The target was a bacterial YdhG-like domain-containing protein.

Target sequence: MTSRKAKPKTIDEYLAGVKADYREALEKLRQTIRAVVPNAEECISYGIPAFRLNGRLLVGFGAWADHCSFYPMSSTTLRKFQRDMKNFQTSKGTLRFSPDKPLPARFVKKLVQARIAENRG

Starting minibinder sequence: SNANKSPRMRRIERIFERLFEEYMREEGENGFRTSVHDILPTLLYEMDELGVEVREEDVDELREFLRELVREYKAKHQ

Folding the sequences together gives this model.
Amino acid sequence: MTSRKAKPKTIDEYLAGVKADYREALEKLRQTIRAVVPNAEECISYGIPAFRLNGRLLVGFGAWADHCSFYPMSSTTLRKFQRDMKNFQTSKGTLRFSPDKPLPARFVKKLVQARIAENRG
Amino acid sequence: SNANKSPRMRRIERIFERLFEEYMREEGENGFRTSVHDILPTLLYEMDELGVEVREEDVDELREFLRELVREYKAKHQ
Repeated sequence: MTSRKAKPKTIDEYLAGVKADYREALEKLRQTIRAVVPNAEECISYGIPAFRLNGRLLVGFGAWADHCSFYPMSSTTLRKFQRDMKNFQTSKGTLRFSPDKPLPARFVKKLVQARIAENRG
Repeated sequence: SNANKSPRMRRIERIFERLFEEYMREEGENGFRTSVHDILPTLLYEMDELGVEVREEDVDELREFLRELVREYKAKHQ
């Protein structure tokens, strides 16, 4: 069955398999998100760390070979903050960062708060 | 063609491929640097926004399909 390492079931398990500097950066991002929405449920969704609020996906993040990513999970939210984002590496639906240039916590807070407002209902 | 796939999976892959094409168009020059790991979560989220049901068990097949799409893109834009 397990021809390779078992797929992580928790964010802790996911981060244990990540390079140390990437793990440290993502742990800080995780704590920033938790501070904004302490009642969100942590999960692994589609193979990546994510947060659910009231059963709906809110935001996620991941580590890759040459960068980290933050997923606001909303193109509407990303369009709202286009001016704030011009100093960041972005692709459609994703904010990319590296451990030596993390996303500012205040910006992460704004994005998470916008996503909470979008998901209210 | 993928005639041996279910009608459901063929529909999912058609939508997924359209979203991939839009993603790469918006990436422009960065398309050659984009990895399956960045693209896949974004496209799966977009499919969810469209109301297209993608199951966790479909993800491995879509990942393999995406690898083919990326390979074809790079060959076409070499």

All structures and binding outcomes here were predicted from models of the interface, not measured.

The first mutant combined Y23S and D38N in the binder, and was expected to be a weaker binder than the starting design, which served as the baseline. Binder Y23 had hydrogen bonded to target S91 and rested against K92. Binder D38 had hydrogen bonded to target W64, H67 and S69 and formed a salt bridge with R96. The mutant could not be placed reliably on the target, and neither mutation could be blamed alone. Both were dropped.

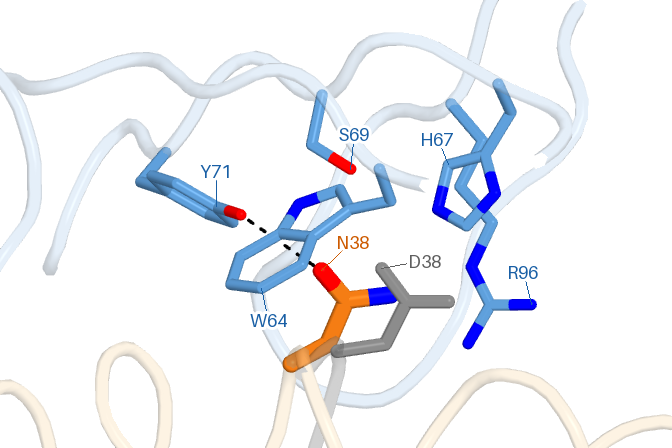
D38N is shown near target W64, H67, S69, Y71 and R96, with the old side chain gray, the new one orange and target residues blue. Here and below, any dashes link polar atoms that lie close in one sampled model; some don't hold up in repeat predictions, and the text doesn't count them.

Pairing D38W with D60N was predicted to destabilize the complex. Both binder aspartates had formed salt bridges, D38 with target R96 and D60 with target K7. Removing those charges and adding a bulky indole were plausible causes, but the mutant's modeled position was too uncertain to reveal new contacts.

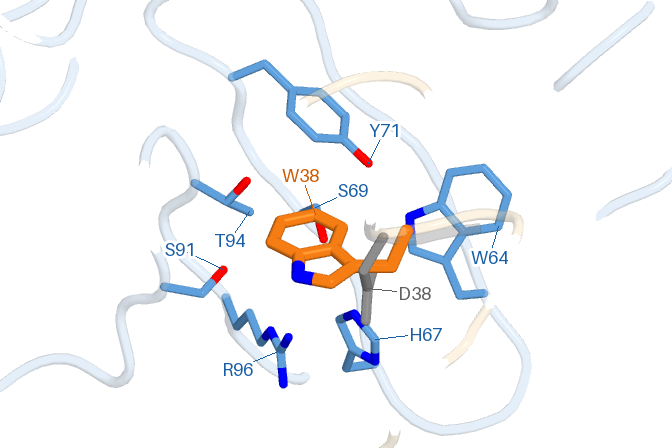
D38W is overlaid on the earlier design's pose, with target W64, H67, S69, Y71, S91, T94 and R96.

S35P, in the loop before the binder's third helix, produced a large predicted gain. The serine had made no lasting contact, and the proline only grazed target H67 and R96. Nearby, binder E27 gained packing against target K92, binder T34 against target S91, and binder N30 gained a hydrogen bond to the target's T90 backbone, although binder T42 lost its bond to target T94. Proline restricts the backbone, so it may have held the loop in a shape that presented its neighbors better. S35P joined the baseline.

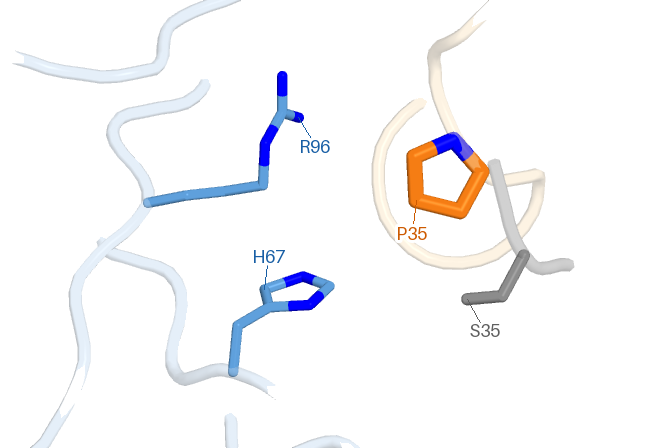
S35P is shown with target H67 and R96.

With T34H and D38S together, computed binding went down sharply. Binder T34 had lain against target S91, while binder D38 had bonded to target H67, S69, Y71 and R96. No dependable pose emerged for the mutant. A short, uncharged serine probably could not sustain the aspartate's network, though the histidine may also have contributed.

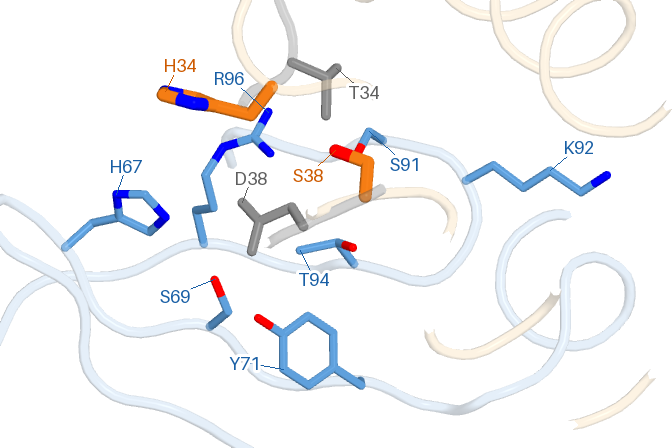
D38S and T34H are overlaid on the earlier design's pose, with target H67, S69, Y71, S91, K92, T94 and R96.

Y45M, in the binder's third helix, was predicted to be strongly deleterious. The tyrosine had packed against target M73 and hydrogen bonded to the M73 backbone and to target R115. Methionine kept only the packing, suggesting that a flexible hydrophobic chain was a poor substitute for a broad ring bearing a polar group.

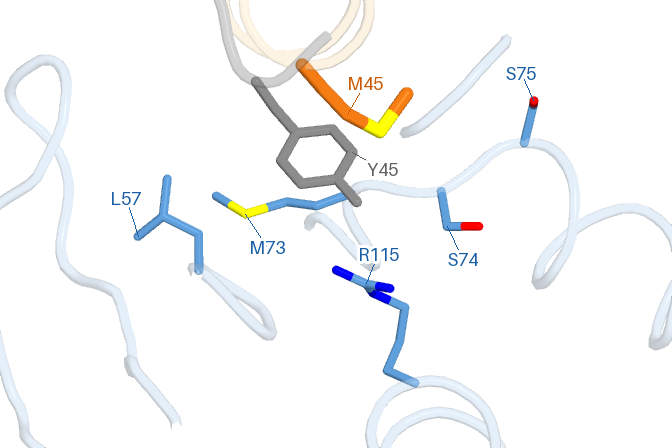
Y45M is shown with target L57, M73, S74, S75 and R115.

P41Q, a turn earlier in that helix, was predicted to stabilize the complex. Glutamine preserved the proline's contacts with target I48 and Y71 and also reached W64. Binder P35 settled against target H67 and R96, and binder D38 against target R96, while binder H37 lost its contacts with target H67 and Y71. The longer reach may have helped, as may restoring a backbone amide hydrogen to the helix. The baseline now carried S35P and P41Q.

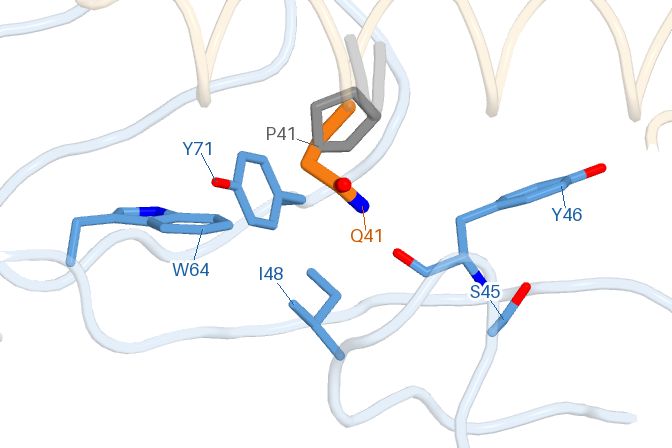
P41Q is shown with target S45, Y46, I48, W64 and Y71.

The D38Q mutant was expected to be a much weaker binder. Glutamine still lay against target T94 and R96, but hydrogen bonds to target S91 and R96 replaced the aspartate's bonds to H67, S69 and Y71 and its salt bridge. Binder T34 and P35 also lost their packing. A longer, neutral side chain apparently fitted neither the geometry nor the charge of this site.

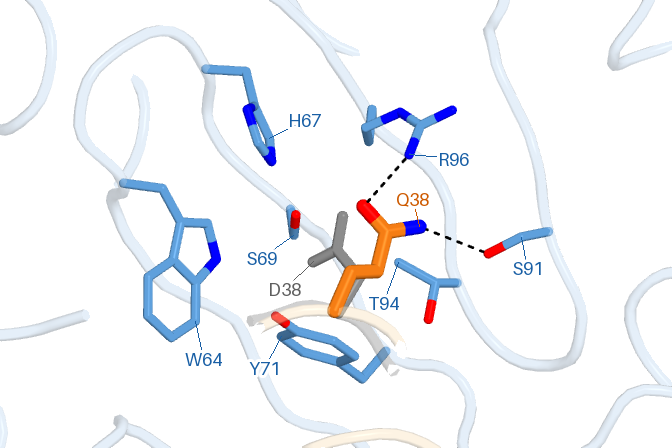
D38Q is shown with target W64, H67, S69, Y71, S91, T94 and R96.

Combining T42I with Y45N gave a large predicted loss. Isoleucine touched target G93 and T94 but lacked the hydroxyl with which binder T42 had bonded to target T94 and the K92 backbone in this baseline. Binder Y45 had spread across target Y46, L57, Y71 and M73, whereas asparagine reached only M73. The salt bridge from binder D38 to target R96 also disappeared. Either mutation, or both, could have been responsible.

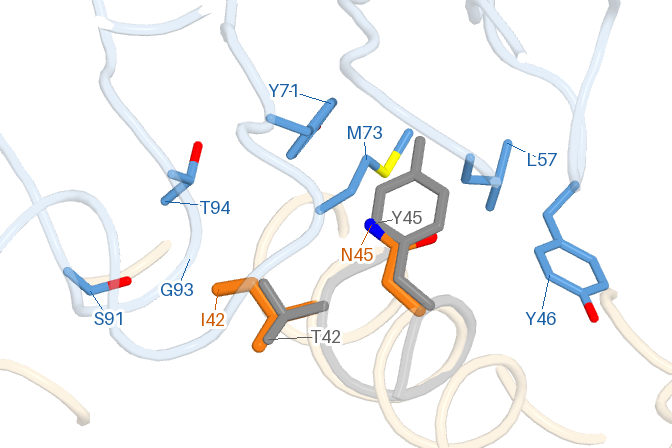
Y45N and T42I are shown with target Y46, L57, Y71, M73, S91, G93 and T94.

When D38N was tried alone, computed binding went down. Asparagine, nearly the same shape as aspartate, kept the hydrogen bonds to target H67, S69 and Y71 but lost the salt bridge and packing with R96. Elsewhere, binder H37 regained target H67, and binder D48 let go of target Y46. The comparison suggested that the negative charge mattered even with the hydrogen bonds intact.

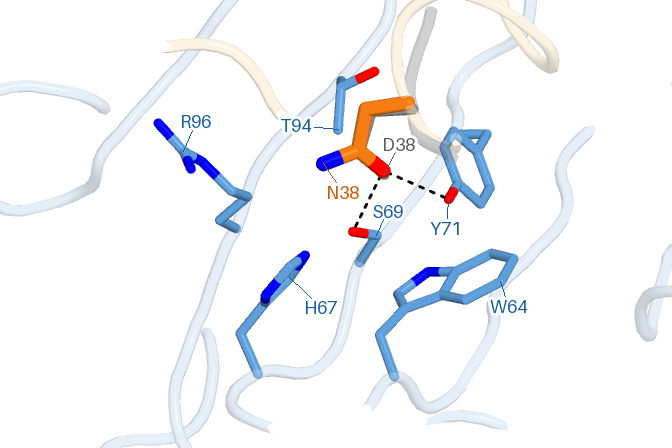
D38N is shown with target W64, H67, S69, Y71, T94 and R96.

Y45W was predicted to be neutral. Tryptophan gave up the tyrosine's contacts with target Y46, L57 and Y71, but lay against M73 and S74 and hydrogen bonded to the M73 backbone. Set beside methionine, this implied that a large aromatic side chain suited the position, with some freedom in how it sat. The baseline kept tyrosine.

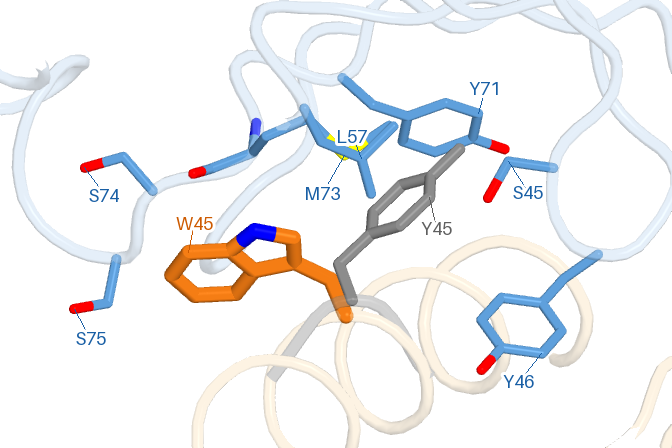
Y45W is shown with target S45, Y46, L57, Y71, M73, S74 and S75.

The mutation L44K led to a predicted loss. Like leucine, lysine leaned on target Y46, but binder Y45 no longer did. Binder D38 also lost its packing against target R96, and binder T42 its hydrogen bond to target T94. A flexible, charged residue beside the target's aromatic ring may have disturbed the seating of the third helix.

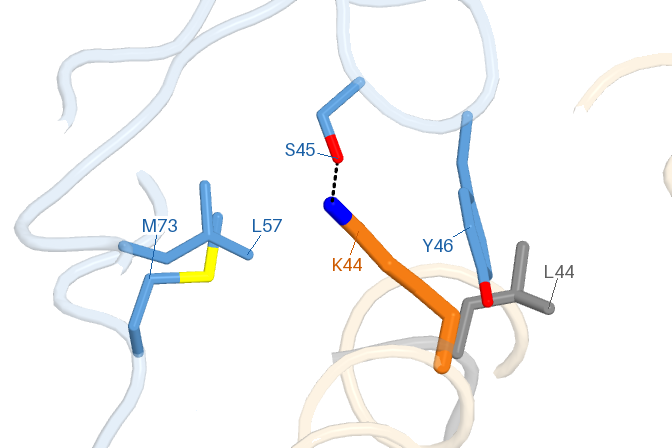
L44K is shown with target S45, Y46, L57 and M73.

D38E was predicted to destabilize the complex. Glutamate retained the salt bridge with target R96, but hydrogen bonded to S91 in place of H67, S69 and Y71, and binder T34 and P35 lost their packing. Charge alone therefore seemed insufficient. Altering either length or charge at binder position 38 carried a predicted cost, and altering both, with glutamine, carried a larger one.

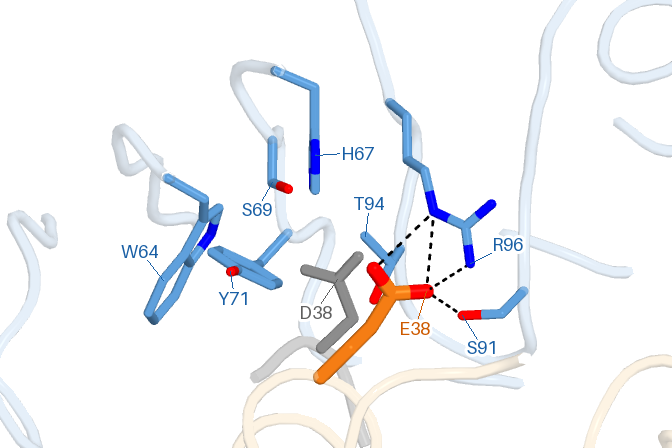
D38E is shown with target W64, H67, S69, Y71, S91, T94 and R96.

With Q41F, the design was expected to be a weaker binder. Phenylalanine kept the glutamine's contacts with target I48, W64 and Y71 and added Y46. Binder H37 gained contact with target H67, while binder D48 lost its hold on target Y46. These exchanges did not clearly explain the result, though a rigid ring may have fitted less comfortably than a flexible amide.

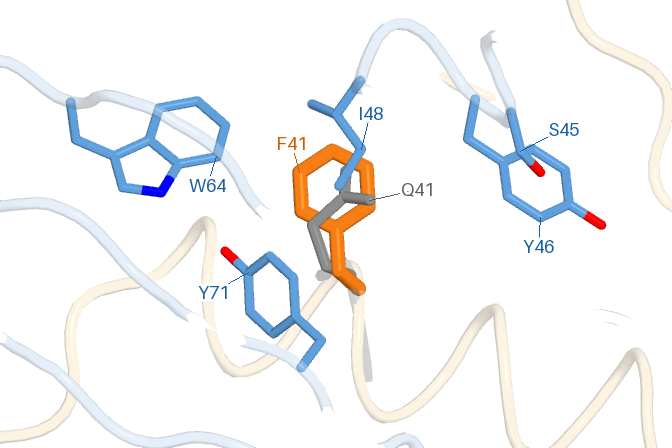
Q41F is shown with target S45, Y46, I48, W64 and Y71.

D48S left computed binding about the same. The aspartate had hydrogen bonded to target Y46 and touched both Y46 and L57, whereas serine made no persistent contact. Binder Y45 shifted toward target S74, and the backbone of binder V54 picked up a hydrogen bond to target Y46. The aspartate's contacts thus appeared replaceable, but the mutation was not adopted.

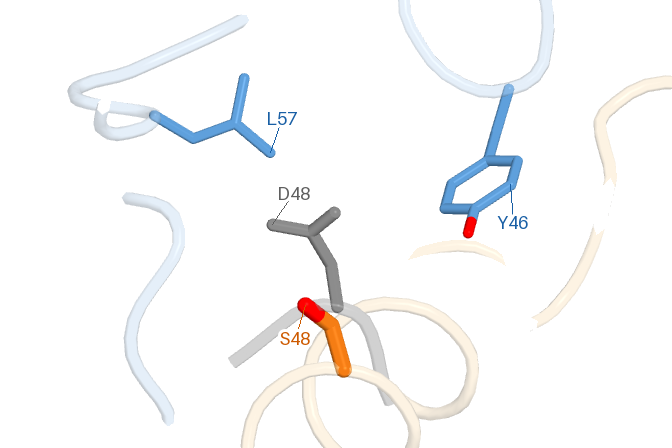
D48S is shown with target Y46 and L57.

Together, E26R and D60N were predicted to be strongly deleterious. Binder E26, in the first helix, had formed a salt bridge with target K92. Arginine lost that pairing and, despite a hydrogen bond to target S75, brought its positive charge close to target R79. Binder D60 had only brushed target K7 in this baseline, and asparagine found no steady partner. The charge reversal seemed the likelier cause, although it was not tested alone.

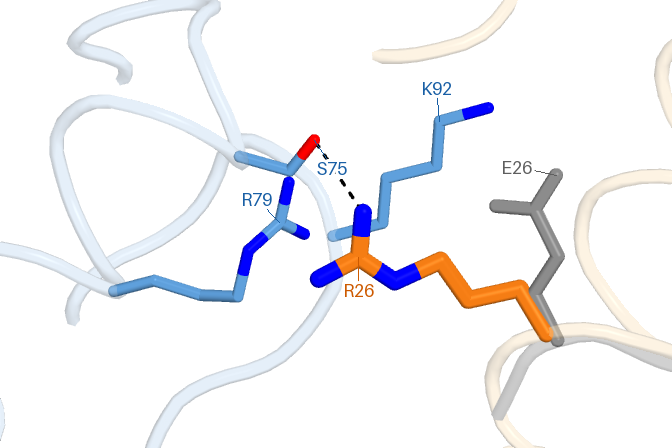
E26R is shown with target S75, R79 and K92.

For the mutant carrying E27I and E56K, computed binding fell steeply. Binder E27 had rested against target S91 and K92 and hydrogen bonded to the K92 backbone, while binder E56 had bonded to the backbone of target G47. Isoleucine scarcely reached target K92, and lysine only skimmed target K7. Binder N30 and T34 also lost contacts. The glutamates may have secured separate target loops, but their individual contributions remained unresolved.

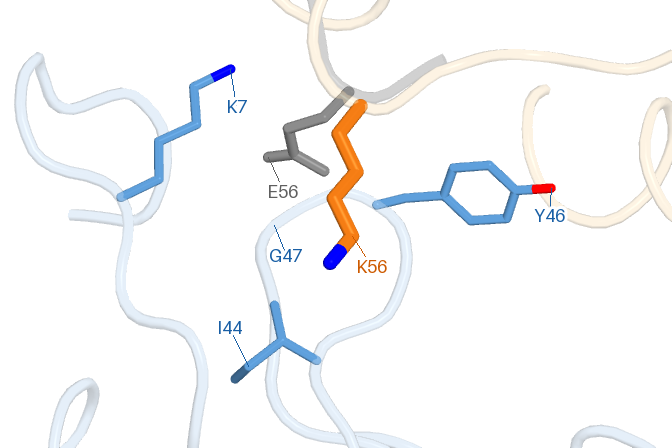
E56K is shown with target K7, I44, Y46 and G47.

F16M with H37N was predicted to be beneficial. Binder position 16 had no sustained contact with the target before or after, and asparagine at position 37 lay against target W64 as histidine had. The only addition was packing between binder E56 and target S45, so the contacts offered little explanation, and neither mutation could take the credit alone. Both entered the baseline.

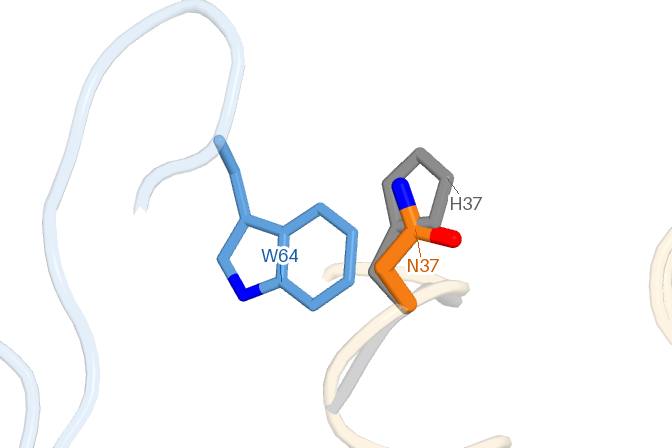
H37N is shown with target W64.

E49Y brought neither a clear predicted gain nor a loss. The glutamate had formed a salt bridge with target R56, and tyrosine made no lasting contact in its place. That bridge apparently contributed little, as is common when water competes for charged groups. The baseline retained glutamate.

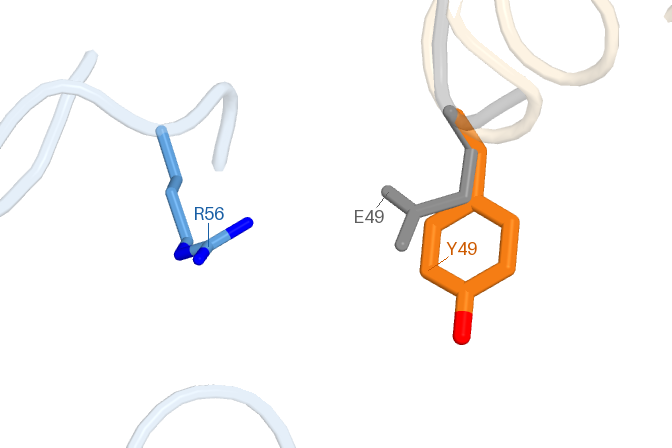
E49Y is shown with target R56.

D38F was predicted to destabilize the complex severely. Phenylalanine abandoned the aspartate's polar network and lay against target S45, I48, Y71 and M73 as the binder shifted position. Binder Y23 and N30 lost their hydrogen bonds to target S91 and T90, and binder E26 lost its salt bridge to target K92. The new packing apparently could not make up for the polar contacts.

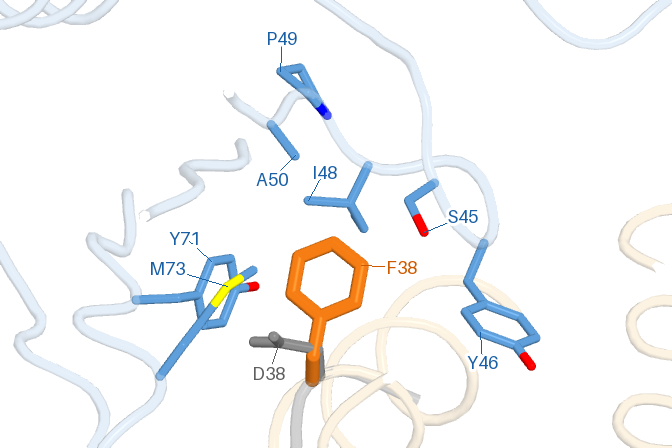
D38F is shown with the old binder overlaid on the new pose, alongside target S45, Y46, I48, P49, A50, Y71 and M73.

The best design overall carried F16M, S35P, H37N and P41Q, and was expected to be a much stronger binder than the starting design, with a confidently modeled interface.

Final sequence: SNANKSPRMRRIERIMERLFEEYMREEGENGFRTPVNDILQTLLYEMDELGVEVREEDVDELREFLRELVREYKAKHQ

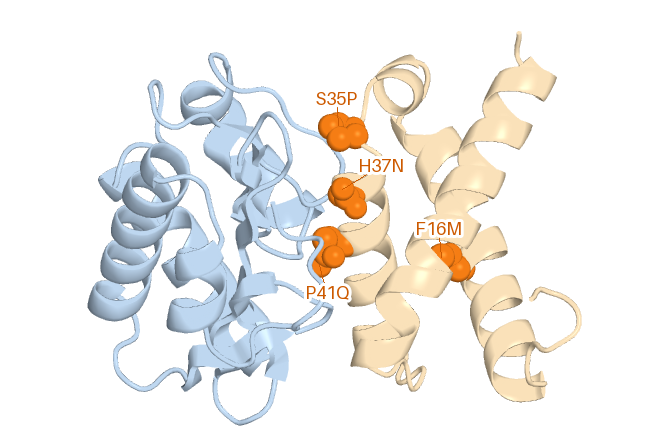
The whole final complex is shown with the target pale blue, the binder pale orange and side chains that differ from the start as orange spheres.

The predictions favored an interface centered on the binder's third helix, with an aspartate at position 38 hydrogen bonding to target W64, H67, S69 and Y71 and pairing with R96. Both its short reach and its charge appeared necessary, since every replacement fared worse. Around it they favored proline at binder position 35, glutamine over proline or phenylalanine at 41, leucine over lysine at 44 against target Y46, and tyrosine or tryptophan at 45 against target M73. Binder M16 and N37 were supported only as a pair.

They also favored keeping the binder's polar contacts with the target's loops: Y23, E26, E27 and T42 around target S91 to T94, and binder E56 at target Y46 and G47, although that evidence came entirely from double mutants. Binder positions 48 and 49 each tolerated the substitution tried. The changes to avoid, on these predictions, were lengthening or neutralizing binder D38, removing the ring at binder position 45 and, less certainly, turning binder E26 or E56 positive near the target's lysines and arginines.